# Tuning a nanobody against a flavobacterial prolyl isomerase

A glutamate on a short helix, right beside a leucine, gives this site its character: a charge at the edge of a hydrophobic patch. The target is a peptidyl-prolyl cis-trans isomerase from Flavobacteriia, and the binder is a nanobody. All structures here are computer models, and every effect on binding is predicted from them rather than measured.

Target sequence: MKNSLVLILLLVMFSCVNNKPRRPIAPKPSTTIFSYTTKELKKLNKVEDDKIKVLIENDSTRTYIKSQYGFWYTYEKQVNEELATPKESDVVEIKYNIKDLKDNLIYSEQELGLLTYKVDKEDFISGLQRGIKLMKTGETITFVLPSYTAFGITGDGNKIGINTSIKSTVTLLNIK

Starting nanobody: EVQLVESGGGLVQAGGSLRLSCVASGITSSLPNMAWYRQPPGNERDWVATIVLGATSYADSVKGRFTVSRDNAKNTLYLQMNSLEPEDTATYYCWDRGKKIWGQGTLVTVSS

Numbering is sequential along each chain and follows no antibody scheme. At the start, the binder's CDR1 meets target Glu111 and Leu112, CDR2 lies against hydrophobic side chains, and CDR3 forms salt bridges to target Glu93 and Glu122. Each mutant is built from the best design so far, and all substitutions are in the binder.

## The CDR1 serines and the interface rim

The first mutant combines Tyr58Pro in CDR2 with Gly98Asp in CDR3. Tyr58 has no steady target contact, while Gly98 grazes target Leu112, Gly113 and Leu114. The pair is a poorer predicted binder than the start and has no reliable pose. Proline may strain the backbone, or aspartate may sit badly among leucines, but the effects cannot be separated.

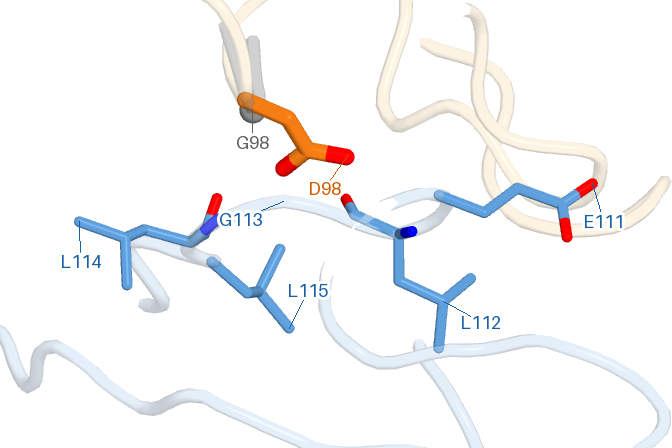
Gly98Asp laid onto the earlier pose near target Glu111 to Leu115, with the old side chain gray, the new one orange and target residues blue. Only one of the repeated predictions is pictured each time, with dashes for its possible hydrogen bonds; the text goes by what most predictions agree on, which may be fewer bonds.

Ser30Asn changes a CDR1 serine that hydrogen-bonds to target Glu111. The result is a poorer predicted binder whose placement is uncertain. Asparagine can also donate a hydrogen bond, but its longer reach may not suit the spacing.

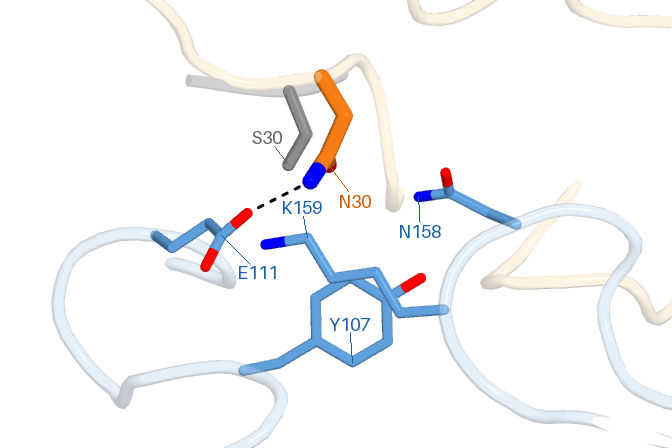
Ser30Asn beside target Tyr107, Glu111, Asn158 and Lys159.

Ser30Arg replaces that same partner of target Glu111 with a positive side chain. This too is a poorer predicted binder. No dependable pose supports a salt bridge, and arginine may be too bulky or too near target Lys159.

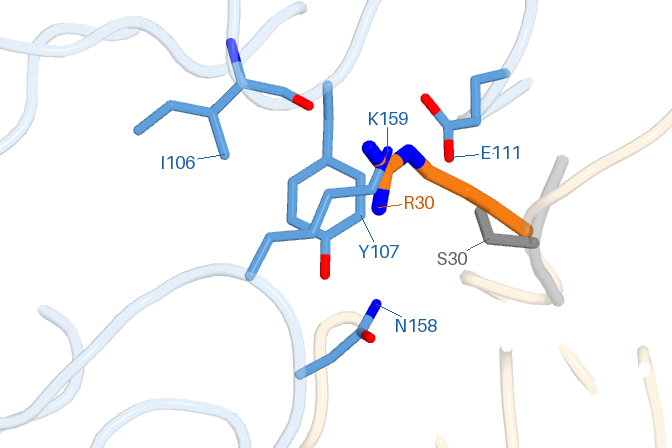
Ser30Arg overlaid on the earlier pose, near target Tyr107, Glu111 and Lys159.

Tyr58Phe removes the hydroxyl from the CDR2 tyrosine that lacks a steady target partner. It gives a poorer predicted binder with no settled pose, which the contacts do not explain.

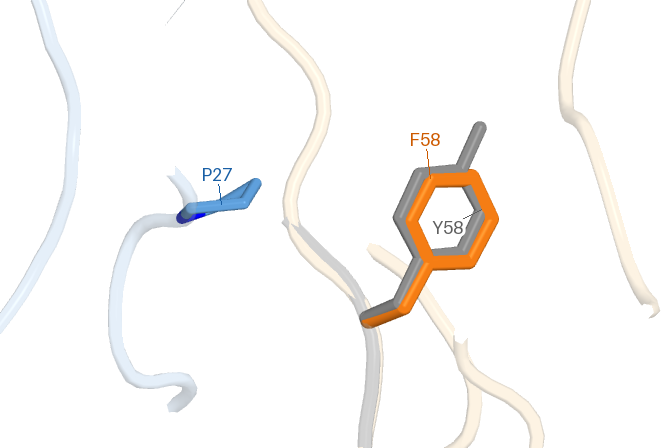
Tyr58Phe on the earlier pose, with target Pro27.

Ser29Met lengthens a CDR1 residue that makes no lasting contact with the target. The mutant is a poorer predicted binder and cannot be placed with confidence. Methionine may find little to bury itself against at this polar edge.

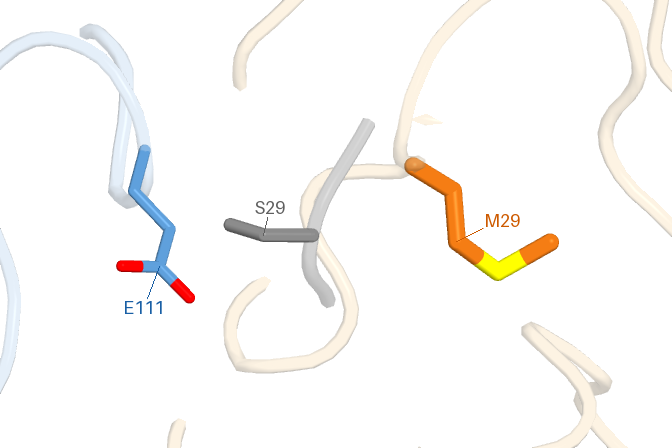
Ser29Met superimposed on the earlier pose, near target Glu111.

Ser30Gly with Lys100Tyr alters two polar contacts, the serine's hydrogen bond to target Glu111 and the CDR3 lysine's salt bridge to target Glu93. Together they make a poorer predicted binder, without a trustworthy pose. Losing either interaction could be responsible.

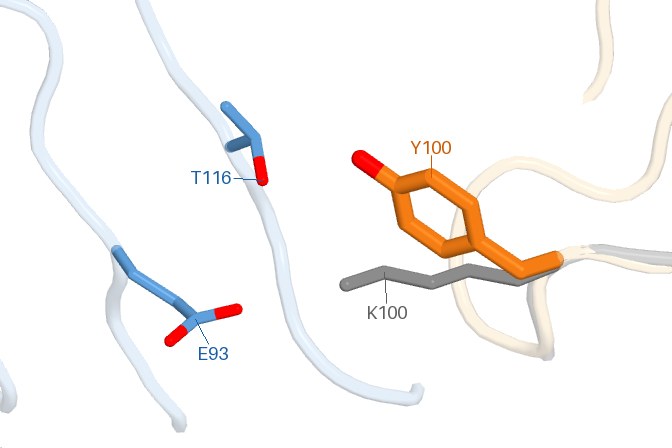
Lys100Tyr laid onto the earlier pose, with target Glu93 and Thr116.

## CDR2 and its neighbors

Tyr58His puts a smaller, more polar ring in place of the tyrosine, which has no regular hold on the target. A poorer predicted binder results, with its docking unresolved. Any cause may lie within the nanobody itself.

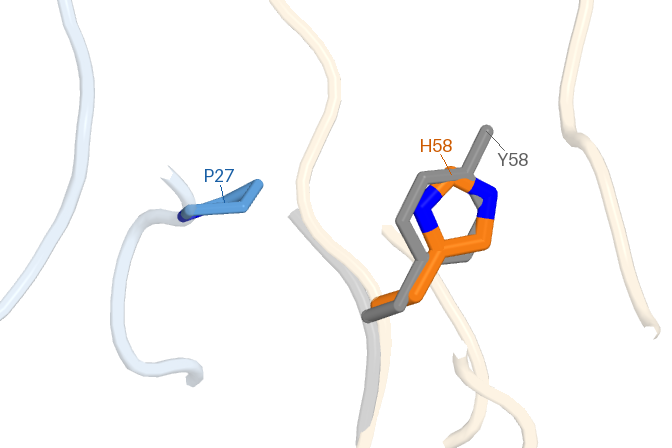
Tyr58His overlaid on the earlier pose, with target Pro27.

Next door, Ser57Pro replaces a serine that only brushes target Asp123. It is a poorer predicted binder and finds no clear pose. Proline removes a backbone hydrogen-bond donor and could distort the end of CDR2.

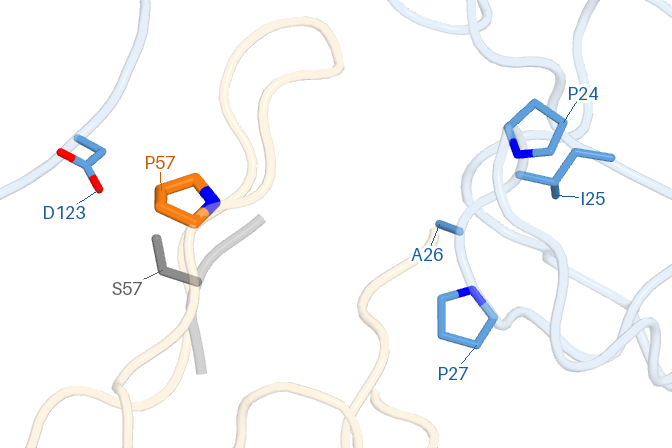
Ser57Pro near target Pro24 to Pro27 and Asp123.

Tyr58Gln trades the largely unengaged ring for a flexible amide. Again the mutant is a poorer predicted binder of uncertain orientation. Taken with the other substitutions here, this suggests that tyrosine supports the binder's own shape, though target contacts cannot show that.

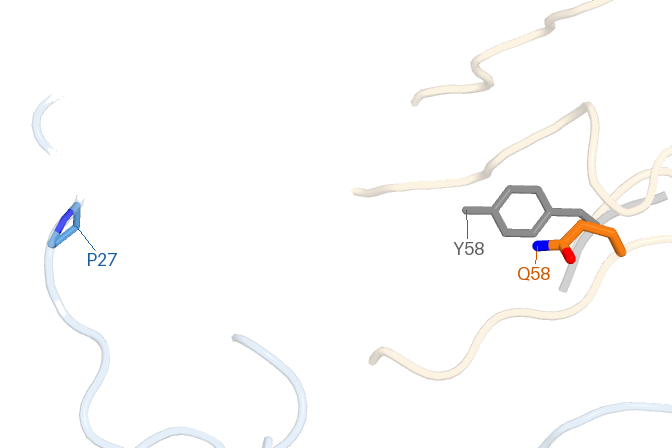
Tyr58Gln with target Pro27.

Asn33Ile in CDR1 comes with Thr50Tyr in CDR2. Asn33 lightly touches target Leu112, Leu114 and Leu115, whereas Thr50 has no consistent partner. The combination is a poorer predicted binder, and its pose is unreliable. Either new side chain might crowd the binding face.

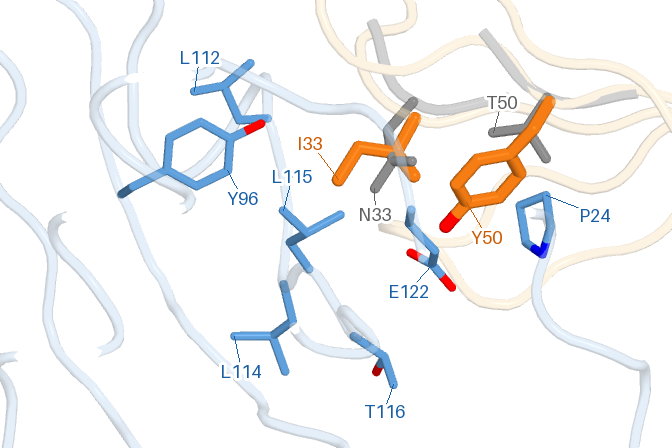
Asn33Ile and Thr50Tyr on the earlier pose, near target Tyr96, Leu112, Leu114 and Leu115.

Ser57Leu makes the serine that skims target Asp123 larger and hydrophobic. This yields a poorer predicted binder with no well-defined placement. A small polar residue may suit that acidic neighbor better than leucine or proline does.

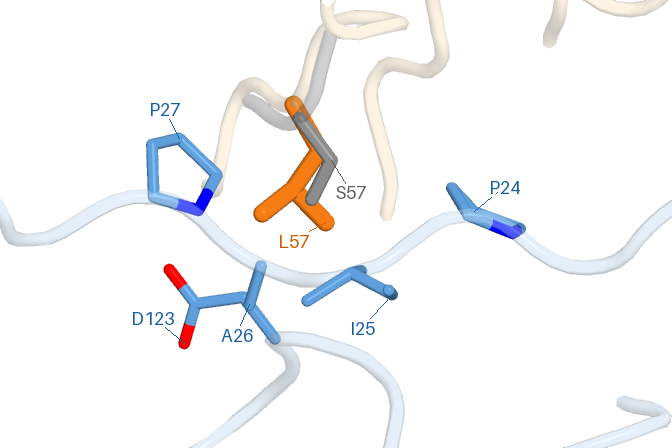
Ser57Leu superimposed on the earlier pose, near target Pro24 to Pro27 and Asp123.

Leu53Tyr changes the CDR2 residue nestled among target Ile98, Tyr107, Leu112 and Phe151. The tyrosine version is a poorer predicted binder and does not dock convincingly. The pocket probably fits a branched aliphatic group better than a long, flat ring.

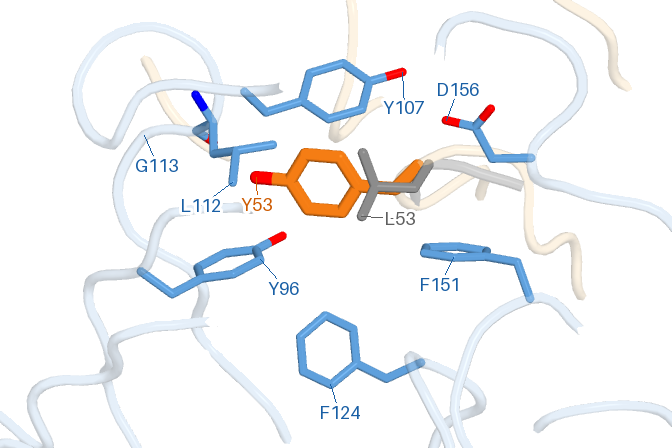
Leu53Tyr laid onto the earlier pose, among target Tyr96, Tyr107, Leu112 and Phe151.

## Around the target helix

Ser29Asp puts a negative charge on the CDR1 position that has no steady target contact. It is a better predicted binder and becomes the best design so far. Asp29 rests against target Glu111, and binder Ser30 gains a hydrogen bond to target Asn158. Two nearby carboxylates should repel, so the benefit may be indirect, perhaps a loop conformation that positions Ser30 better.

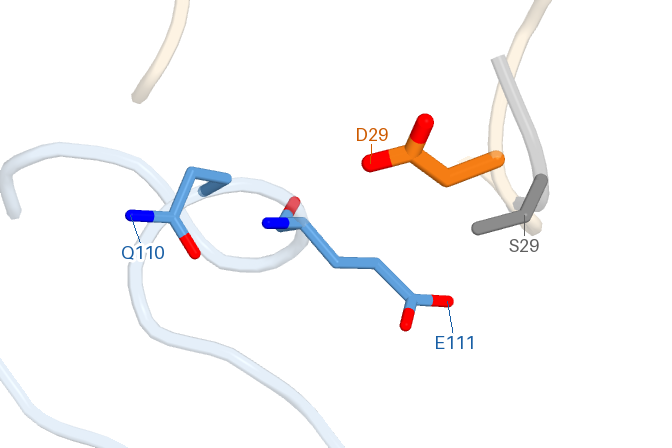
Ser29Asp beside target Gln110 and Glu111.

With Asp29 kept, Leu53Trp enlarges the leucine, which in this design contacts target Tyr107, Leu112, Ile125 and Phe151. The outcome is a far poorer predicted binder, with no credible pose. As with tyrosine, the likely problem is a ring too large for the pocket.

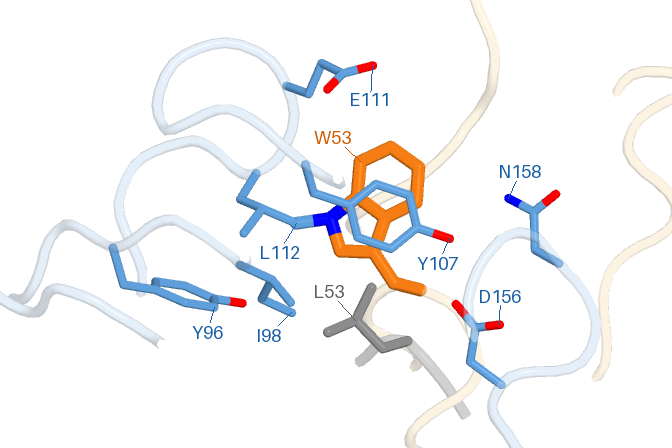
Leu53Trp among target Tyr96, Ile98, Tyr107 and Leu112.

Gly98Ala adds a methyl group where CDR3 just reaches target Leu112, Gly113 and Leu114. This makes a better predicted binder, and Ala98 is carried forward with Asp29. The alanine packs against target Leu112, plausibly filling a small gap without burying a charge.

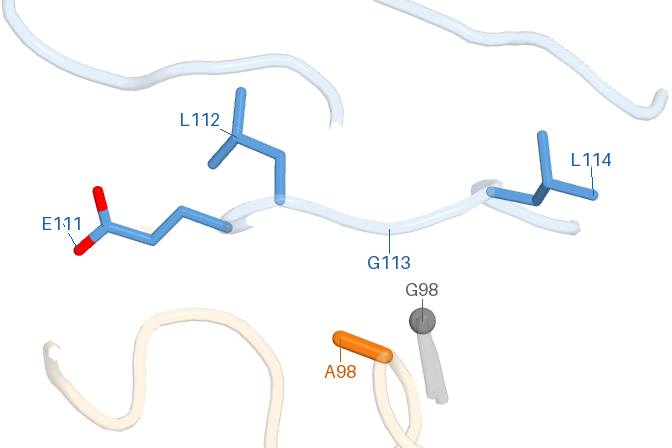
Gly98Ala beside target Glu111 to Leu114.

Ser30His swaps the serine bonded to target Glu111 for an imidazole ring. Compared with the best design so far, it is a far poorer predicted binder. His30 keeps the hydrogen bond and presses against target Glu111 and Lys159, but binder Asp29 loses its packing against Glu111. The ring may push the loop out of position, consistent with asparagine and arginine also being too large here.

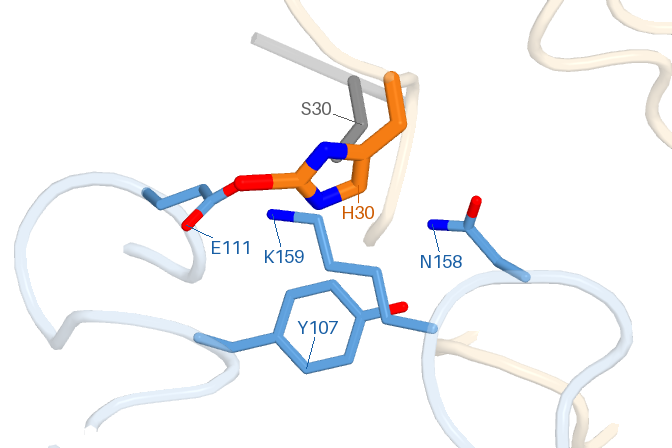
Ser30His with target Tyr107, Glu111, Asn158 and Lys159.

## The patch around target Phe124

Asp29Ser restores the original serine, while Ala55Leu enlarges a CDR2 residue. Beforehand, Asp29 lies against target Glu111, and Ala55 against target Asp123 and Phe124. This mutant is a poorer predicted binder, so neither substitution is kept. Leu55 reaches target Phe124, Ile125 and Phe151, while Ser29 hardly meets Glu111. Giving up aspartate may explain the decline, and leucine's own effect is unknown.

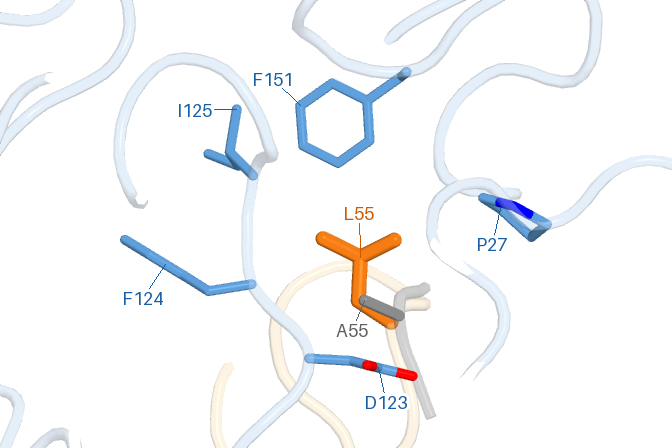
Ala55Leu near target Asp123, Phe124, Ile125 and Phe151.

Val52Leu in CDR2 is paired with Lys99Arg in CDR3. Val52 sits against target Phe124, and Lys99 has no persistent contact. The pair is a far better predicted binder, and both substitutions are kept. Yet Leu52 only grazes target Tyr96 and Leu115, and Arg99 only brushes target Glu111. Such light contacts do not explain so large a gain. The nanobody may settle differently on the helix, but neither substitution can be credited alone.

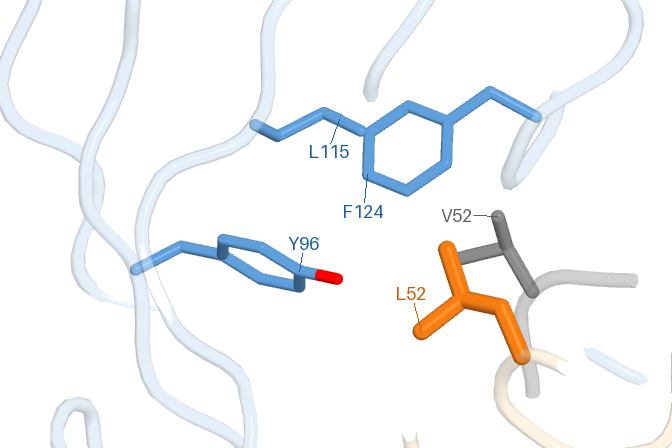
Val52Leu with target Tyr96, Leu115 and Phe124.

## The whole interface

The best design overall carries Ser29Asp, Val52Leu, Gly98Ala and Lys99Arg, and is a far better predicted binder than the start, with a confidently modelled interface.

Final nanobody: EVQLVESGGGLVQAGGSLRLSCVASGITDSLPNMAWYRQPPGNERDWVATILLGATSYADSVKGRFTVSRDNAKNTLYLQMNSLEPEDTATYYCWDRARKIWGQGTLVTVSS

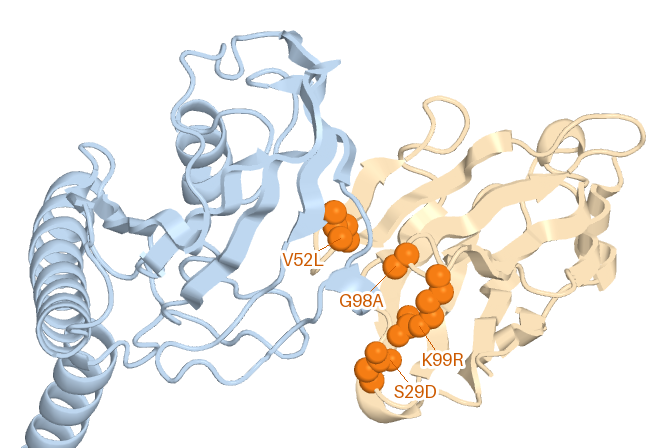
The final complex, with the target pale blue, the binder pale orange and side chains that differ from the start as orange spheres.

The predictions favor a binder that surrounds target Leu112 with compact nonpolar side chains. Binder Pro32, Leu53 and Ala98 all pack against it, and Leu53 also reaches target Ile98, Tyr107 and Phe151. Hydrogen bonds frame this core: binder Ser30 to target Glu111 and Lys159, binder Asn33 to the backbone of Leu112, and framework Asn72 to target Asn158 and the backbone of Gly157.

On the binder's rim, the models favor aspartate at 29 despite the neighboring negative charge, along with Leu52 and Arg99 as a pair. They also favor leaving Ser57 and Tyr58 alone, although neither makes much contact. Above all, they argue against aromatic rings at 53 and larger side chains at 30, where leucine and serine appear to match the available space.